The binder covers a surface where a helix, several strands and nearby loops of the target come together, mixing aromatic and aliphatic side chains with arginines, lysines and a glutamate. The target is a nuclear transport factor 2 family protein from Bacteroidota, and the binder is a helical miniprotein of 77 residues.

Target sequence: MNKMKILTIVLLSLLSCKLSAQQQDKELIKQTIEIYFDGWMTGDTSKIGKVMHSTCNLKTIKENEVVVIDRKSYLSRFKLRPKLENSFGRLISINVTGRTASAKCEIEIPERIFTDYFNMMKLNDEWYIVDKISTNILKIK

Starting binder: SVFDDTASLKKMINLAGAGDKDELRKELKKFIDKHKSEMSPNEYKKLMKAYTALENGTASDPIIDQALATANWVDLF

This is the structural model for those sequences.
């Protein structure tokens, strides 16, 4: 009786601790992604660059070919401006394993919806985007 | 297999910052012609508004900034 109940309580407590740590990592990843969204919508390269690891490359498909852009070239496309009207970011899903994660996100602007898949790593207790693949669609012409 | 169109957008941003409106106008026209089939009508209208304003010497910073942001979204990852 007592040994079996004690083992069950210990195992449930250990599981609860693991679930709490995973939930904290999901909240940290959400915070990282929200900085990316805010930087993207204002053209603030200090915010975008803060959350993109130096090794981060971005890829998309154009005319049936993979196009690759590095972090420096990506940041050079933005200019600081007032917050973009009628736009917002959505976090669709996060999957965490240890110090690695993936996230599916959307950014919607008046003309387009961008879909981003992030690969992320936790380095020195901070989550960084280390890879992005993306596409976009025109909403309605 | 990798062509980095960032060079065109980066060039336009630099030309805008330098106040080189003639070269900005030329580079913007190349961008518009290259990407016309990938734009919504409203995106095309915004870029052509900036092009026409540059041609007429009436381009304001908000018009240019809107065009640069629009161009970024048309060709963005």
């Amino acid at each position: 009786m007592n040994k079996m109940k004690i083992l069950t309580i210990v195992l449930l407590s250990l599981l609860s601790c693991k679930l709490s740590a995973q939930q904290q990592d999901k909240e940290l990843i959400k915070q990282t992604i929200e900085i990316y969204f805010d930087g993207w919508m204002t053209g603030d390269t200090s915010k975008i660059g803060k959350v993109m690891h130096s090794t981060c490359n971005l890829k998309t498909i154009k005319e049936n070919e993979v196009v690759v852009i590095d972090r420096k070239s990506y940041l050079s496309r933005f200019k600081l401006r007032p917050k973009l009207e009628n736009s917002f970011g959505r976090l669709i899903s996060i999957n965490v394993t240890g110090r690695t994660a993936s996230a599916k996100c959307e950014i919607e602007i008046p003309e387009r919806i961008f879909t981003d898949y992030f690969n992320m790593m936790k380095l020195n207790d901070e989550w960084y985007i280390v890879d992005k693949i993306s596409t976009n669609i025109l909403k309605i012409k | 297999s990798v062509f980095d169109d960032t060079a065109s957008l980066k060039k336009m941003i630099n030309l805008a910052g330098a106040g080189d409106k003639d070269e900005l106008r030329k580079e913007l026209k190349k961008f518009i012609d290259k990407h016309k089939s990938e734009m919504s009508p409203n995106e095309y209208k915004k870029l052509m508004k900036a092009y026409t304003a540059l041609e007429n010497g009436t381009a304001s910073d908000p018009i240019i900034d809107q065009a640069l942001a629009t161009a970024n979204w048309v060709d963005l990852f």

Nothing here is measured: all structures and outcomes are computed predictions.

At the start, the binder's first helix lies against target Ser73, Ser76 and Arg77, and its third meets target Glu111 and Arg112. Its fourth helix and short tail reach target Trp40, Phe114 and the strand residues around Thr60. Each design makes one or more swaps in the incumbent, the best binder so far.

## Design 1: K46L and L76V

Is it fair to say that the K46L, L76V variant outperforms the starting binder? No, it is predicted to do far worse, and both swaps are dropped.

Binder Lys46, in helix 3, has no lasting contact with the target, whereas Leu76, in the tail, nestles among target Trp40, Tyr74, Arg77, Phe78 and Phe114. A shorter, branched valine may fit there poorly, but the variant has no reliable placement, and neither swap can be blamed alone.

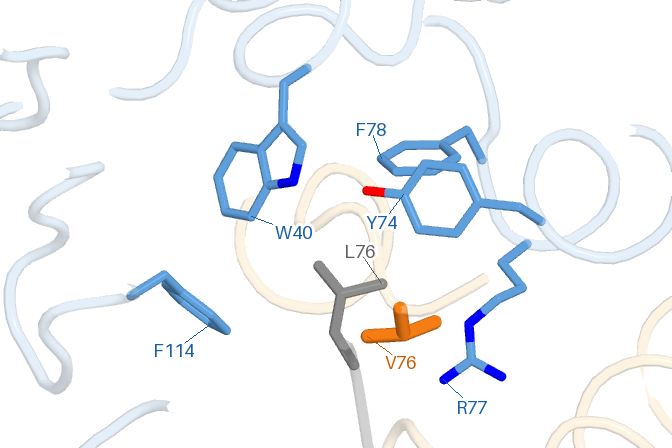
L76V, overlaid on the earlier pose, with the old side chain gray, the new one orange, and target Trp40, Tyr74, Arg77, Phe78 and Phe114 blue. These views use one predicted model apiece and draw its polar contacts as dashes; some don't hold up in repeat predictions, and the text doesn't count them.

## Design 2: E43D

Would the E43D variant bind more weakly than the incumbent, or more strongly? More weakly, the prediction says, so the starting binder stays.

Binder Glu43, in helix 3, rests against target Glu111 and forms a salt bridge with target Arg112. Aspartate keeps the bridge but, being one carbon shorter, holds its negative charge near that of Glu111. The repulsion probably outweighs the new packing of binder Asn42 against the same glutamate.

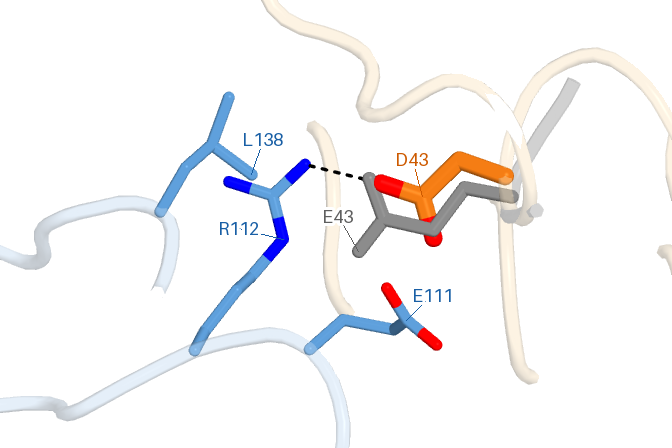
E43D beside target Glu111, Arg112 and Leu138.

## Design 3: G17D and L76G

Could G17D with L76G weaken the interaction? Unlikely; the pair is predicted to strengthen it, and this design becomes the incumbent.

Binder Gly17, in helix 1, has no steady partner, but aspartate there forms a salt bridge with target Lys79. Glycine at binder position 76 gives up the leucine's packing and only grazes the target, while neighboring Phe77 gains contact with target Tyr74. The added charge pair, a more flexible tail or both could explain the gain.

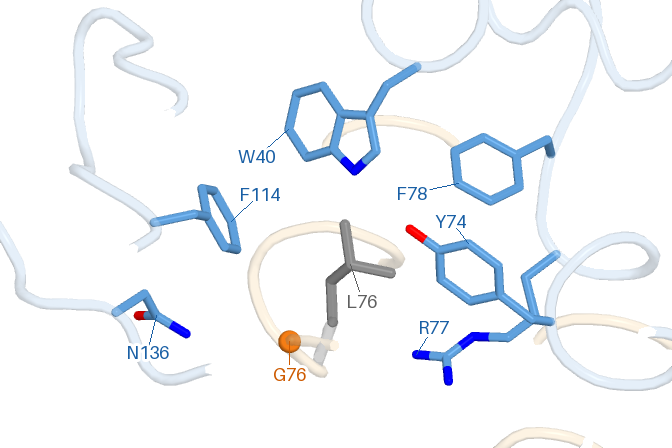
L76G among target Trp40, Tyr74, Arg77, Phe78, Phe114 and Asn136.

## Design 4: N72W

Suppose N72W is introduced. What happens to binding? It is expected to weaken, and the swap is not kept.

Binder Asn72, in helix 4, packs against target Arg77 and hydrogen-bonds to both its side chain and its backbone. Tryptophan leans on target Trp40, Phe78 and Arg81 instead. The larger nonpolar surface apparently cannot make up for well-placed hydrogen bonds.

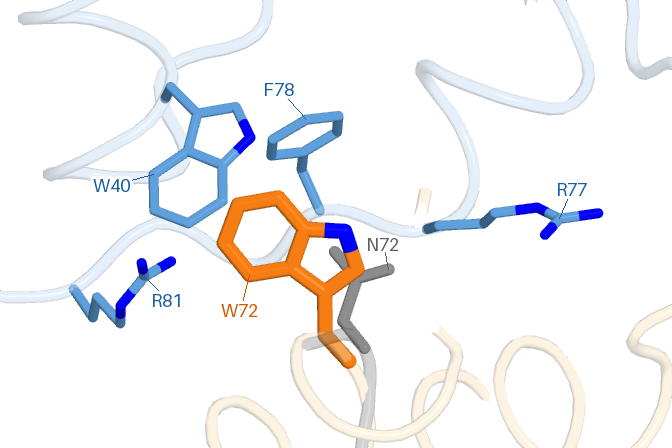
N72W with target Trp40, Arg77, Phe78 and Arg81.

## Design 5: L9M

With L9M present, would this be a poorer binder? No, it is modelled as about as good as before, and the incumbent stands.

Leucine and methionine at this helix 1 position both lie against target Arg77, and either seems able to cover the nonpolar stretch of that side chain. Binder Thr6 gains a hydrogen bond to the same arginine, without evident benefit.

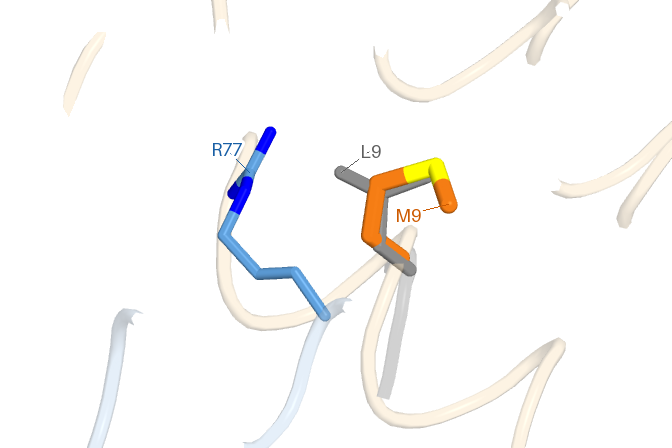
L9M next to target Arg77.

## Design 6: N72K

True or false: the N72K variant binds less tightly than the incumbent. True, according to the prediction, so binder Asn72 remains.

Lysine loses the asparagine's hydrogen bonds to target Arg77, touches target Phe78 and brings a positive charge close to target Arg81. Repulsion may add to the cost, but the lost hydrogen bonds are what this swap shares with N72W.

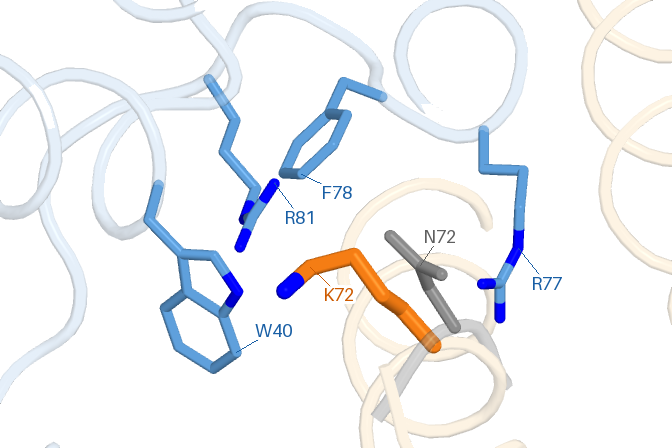
N72K with target Trp40, Arg77, Phe78 and Arg81.

## Design 7: I13E and E43N

Does the variant with I13E and E43N outperform the incumbent? No, its predicted binding is far poorer, and it is set aside.

Binder Ile13, in helix 1, covers target Arg77 and Phe78, a setting that may not suit a charged glutamate. Asparagine at binder position 43 lacks the charge for a salt bridge with target Arg112. Either swap could be responsible, and no dependable pose emerges to tell them apart.

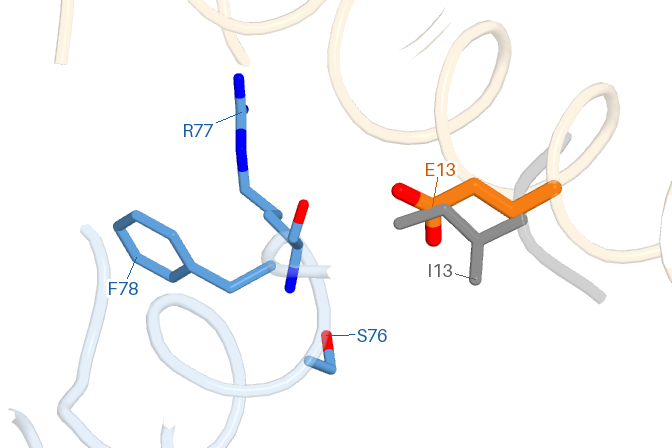
I13E near target Ser76, Arg77 and Phe78.

## Design 8: W73N

Would W73N make binding weaker or stronger? Much weaker, as computed, and the incumbent is unchanged.

Binder Trp73, in helix 4, spreads its rings across target Trp40, Arg81, Leu84, Ile109 and Phe114. A small, neutral asparagine probably loses that packing and offers little in return. The variant cannot be placed with confidence, so its own contacts are unknown.

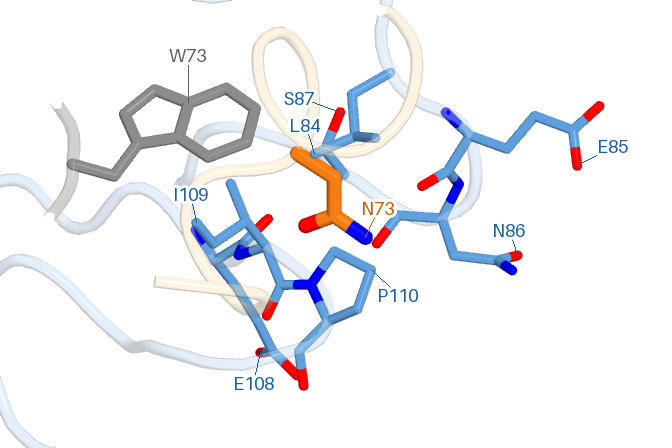
W73N, overlaid on the earlier pose, with target residues including Leu84, Glu85 and Ile109.

## Design 9: F77S

Could F77S weaken the interaction? Yes, it is predicted to weaken it greatly, and the swap is discarded.

Phe77, the binder's last residue, lies across target Leu58, Lys59, Thr60, Val67, Ile69, Tyr74 and Arg77, with backbone hydrogen bonds to target Lys132 and Ser134. Serine yields no trustworthy pose, plausibly because it is too small and polar for this largely nonpolar patch.

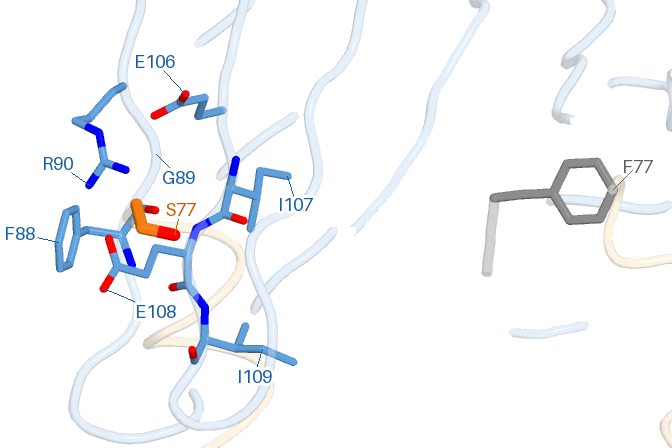
F77S, overlaid on the earlier pose, with target residues including Phe88, Arg90 and Ile107.

## Design 10: W73N and F77P

Suppose W73N and F77P go in together. What becomes of binding? It is expected to fall sharply, and neither is carried forward.

The binder loses the aromatic side chains that cover target Trp40 and the strands around target Thr60, and no convincing complex results. Proline also restricts the backbone and removes its amide hydrogen. Since W73N alone already does far worse, the proline's share is unclear.

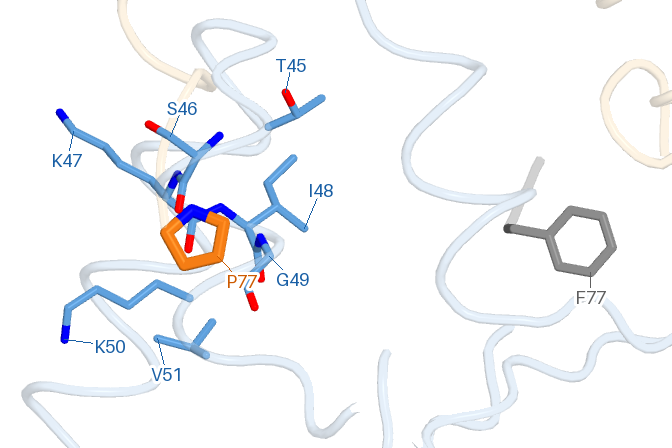
F77P, overlaid on the earlier pose, with the target stretch from Thr45 to Val51.

## Design 11: F77M

Would the design become a poorer binder with F77M? Yes, a far poorer one in the prediction, so binder Phe77 stays.

Methionine is hydrophobic, but its flexible chain may settle less readily than a rigid ring against target Thr60, Ile69 and Tyr74. With no reliable pose, this remains a guess, though nonpolar character alone seems insufficient in this incumbent.

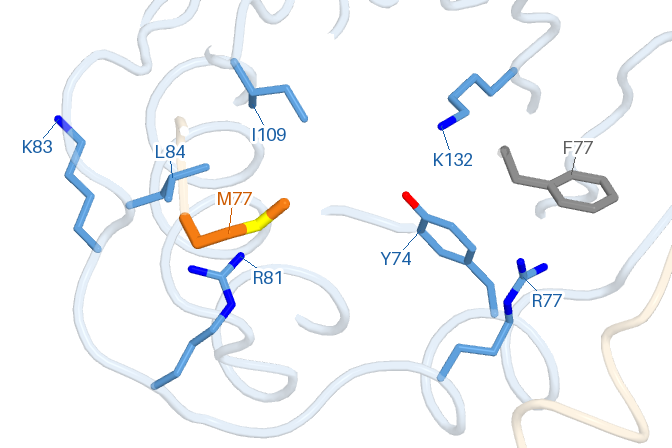
F77M, overlaid on the earlier pose, with target residues including Tyr74, Arg77 and Lys132.

## Design 12: F77N

True or false: F77N loosens the binder's hold on the target. True, and by a wide predicted margin, so the incumbent carries on.

Again the bound arrangement is uncertain. Asparagine's amide needs hydrogen-bond partners, which the side chains of target Leu58, Val67 and Ile69 cannot supply. As with serine, a polar group seems a poor substitute for the ring that covers them.

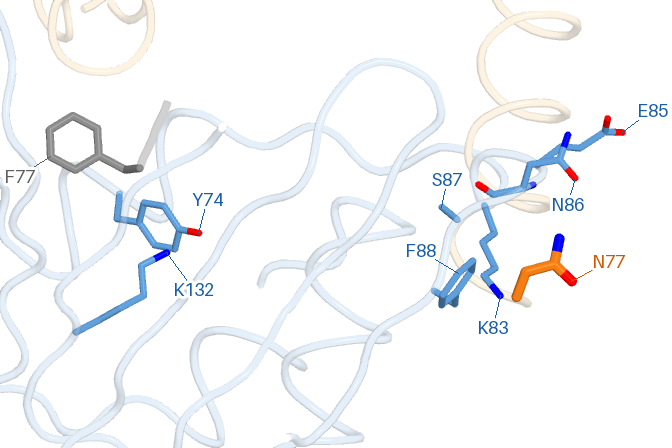
F77N, overlaid on the earlier pose, with target residues including Tyr74, Phe88 and Lys132.

## Design 13: D75T

Is it fair to say that the D75T variant outperforms the incumbent? Yes, it is predicted to bind better, and D75T joins G17D and L76G in a new incumbent.

Binder Asp75, at the end of helix 4, forms salt bridges with target Lys62 and Arg77. Threonine gives these up, keeps the backbone hydrogen bond to Lys62 and hydrogen-bonds to Arg77. Binder Phe77 also gains a backbone hydrogen bond to target Tyr74. Salt bridges carry a cost in stripping water from their charges, so a neutral contact with a better-seated tail may be the better trade.

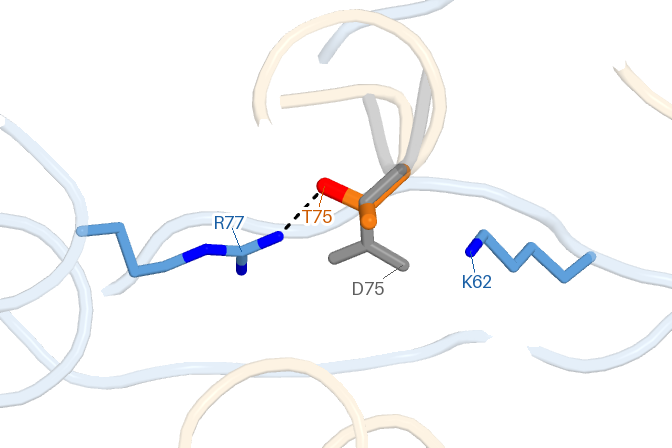
D75T with target Lys62 and Arg77.

## Design 14: F77V

Would the F77V variant bind more weakly or more strongly? Probably neither; the two are predicted to be roughly equal, and binder Phe77 is retained.

Valine loses contact with target Leu58, Lys59 and Val67 but still meets Thr60, Ile69 and Tyr74, and the backbone hydrogen bonds persist. New ones link binder Thr75 to target Arg77 and binder Gly76 to target Asn136, perhaps compensating. The earlier swaps at this position lack D75T, so the tolerance could reflect valine's compact shape, the changed incumbent or both.

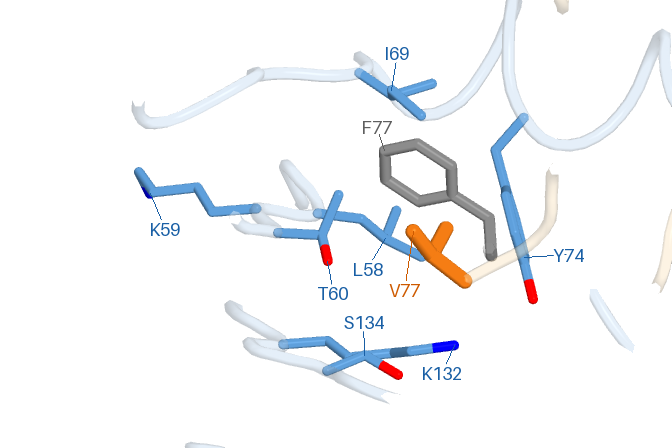
F77V with target residues including Leu58, Thr60, Ile69, Tyr74 and Lys132.

## Design 15: E43F

Might E43F weaken the interaction? Yes, the predicted loss is large, and the swap is dropped.

Phenylalanine cannot reproduce the salt bridge from binder Glu43 to target Arg112, and it would put a bulky ring beside that arginine and target Glu111. The mismatch is a likely cause, although no clear pose is available to show it.

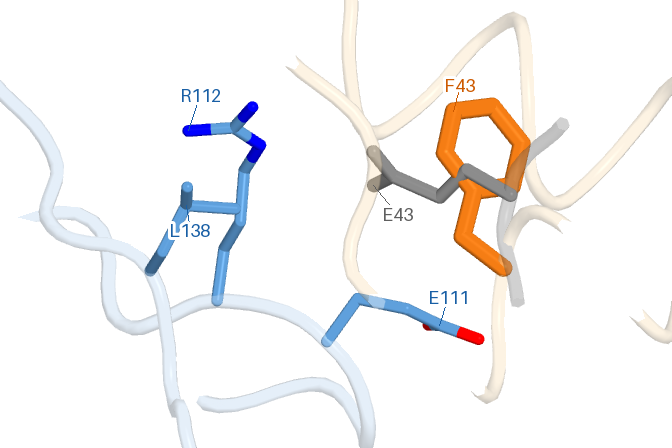
E43F beside target Glu111, Arg112 and Leu138.

## Design 16: V2M and T6W

Suppose V2M and T6W are introduced into helix 1. What happens to binding? It is computed to weaken greatly, so neither is kept.

Binder Val2 touches target Val67 and Ile69, whereas methionine finds no steady partner. Replacing binder Thr6 with tryptophan keeps contact with target Arg77 and trades target Ser73 for Ile69. Farther along, binder Ile13 loses target Phe78 and Lys79. Added bulk may be shifting the helix, but the two effects cannot be separated.

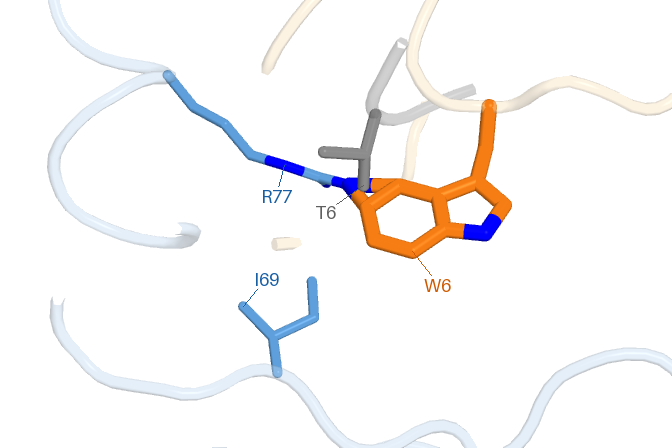
T6W, with the old binder overlaid on the new pose, near target Ile69 and Arg77.

## Design 17: E43T and N72S

With E43T and N72S present, would this be a poorer binder? Yes, it is predicted to be poorer, and the incumbent stays.

Binder Thr43 hydrogen-bonds to target Glu111 but has no salt bridge with target Arg112. Binder Ser72 only brushes target Arg77, losing the asparagine's hydrogen bonds. Both losses plausibly matter, given the single swaps at these positions, but their shares are unknown.

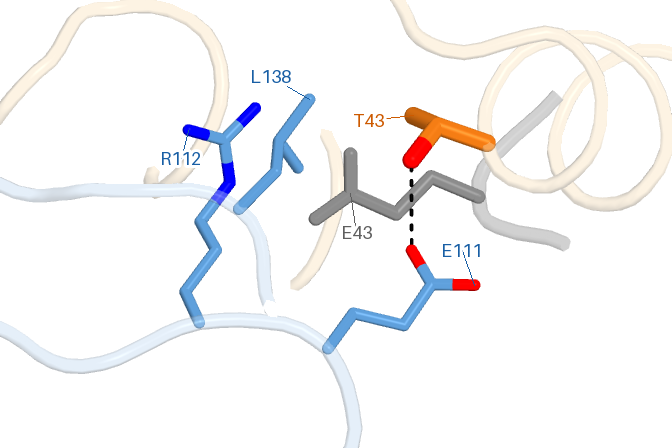
E43T beside target Glu111, Arg112 and Leu138.

## Design 18: W73D

True or false: the W73D variant binds less tightly than the incumbent. False; predicted binding is roughly equal, and binder Trp73 stays.

Of the tryptophan's broad packing, aspartate keeps only target Ile109, but it forms a salt bridge with target Arg81. Binder Asp65 gains another with target Lys79. Charge pairing may offset the lost surface in a way that neutral asparagine cannot, although the W73N design also differs in lacking D75T.

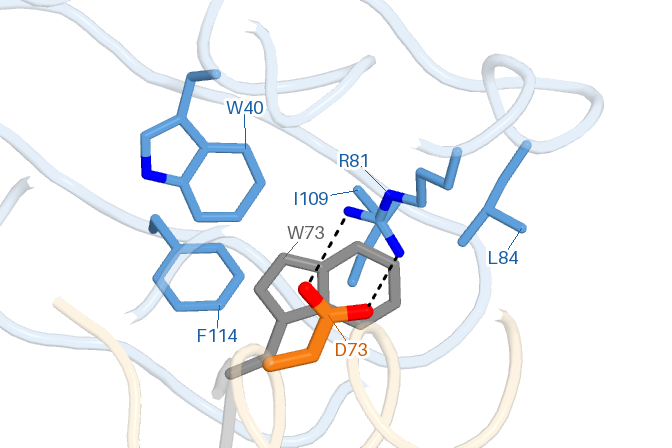
W73D among target Trp40, Arg81, Leu84, Ile109 and Phe114.

## Design 19: E43K

Does the E43K variant outperform the incumbent? No, it is predicted to fall far short, and binder Glu43 remains.

The swap reverses the charge facing target Arg112, presumably turning attraction into repulsion. Lysine could in principle pair with target Glu111, but the variant finds no well-defined pose.

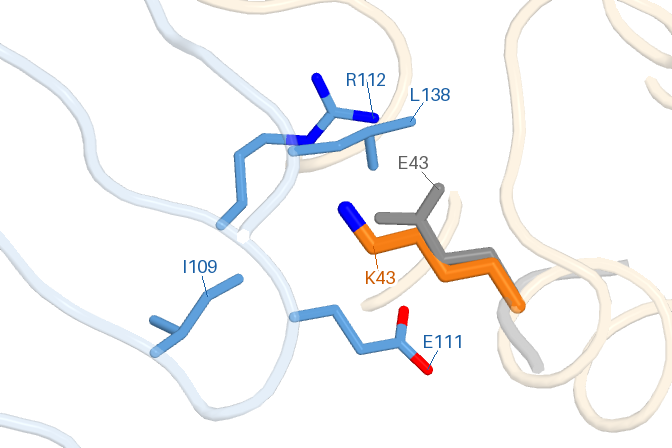
E43K with target Ile109, Glu111, Arg112 and Leu138.

## The best design and what the target favors

The best overall is design 13, which carries G17D, L76G and D75T. It is predicted to bind far better than the starting binder, and its interface is modelled with confidence.

Final binder: SVFDDTASLKKMINLADAGDKDELRKELKKFIDKHKSEMSPNEYKKLMKAYTALENGTASDPIIDQALATANWVTGF

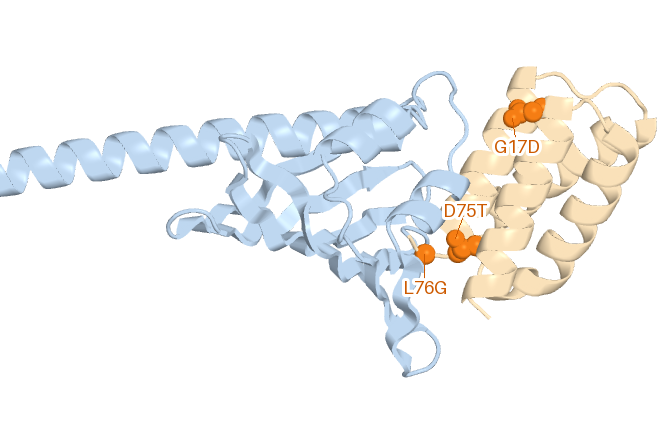
The whole final complex, with the target pale blue, the binder pale orange and the side chains that differ from the start as orange spheres.

The predictions favor a binder that surrounds target Arg77. Binder Thr6, Leu9 and Ile13 pack against it, with methionine an equal option at position 9, while binder Asn72 and Thr75 supply hydrogen bonds. Asparagine is preferred to tryptophan or lysine at 72, and threonine to aspartate at 75.

They also favor glutamate at binder position 43, which pairs with target Arg112, apparently without crowding the charge of target Glu111. Every design that replaces it fares worse. Binder Asp17, facing target Lys79, and Gly76 in the tail are favored as a pair.

Binder Trp73 and Phe77 provide the broadest packing. With Thr75 present, position 73 also accepts an aspartate that pairs with target Arg81, and position 77 a compact, nonpolar valine. The predictions argue against asparagine at 73 and serine, asparagine or methionine at 77, at least alongside Asp75, and against enlarging binder positions 2 and 6 together.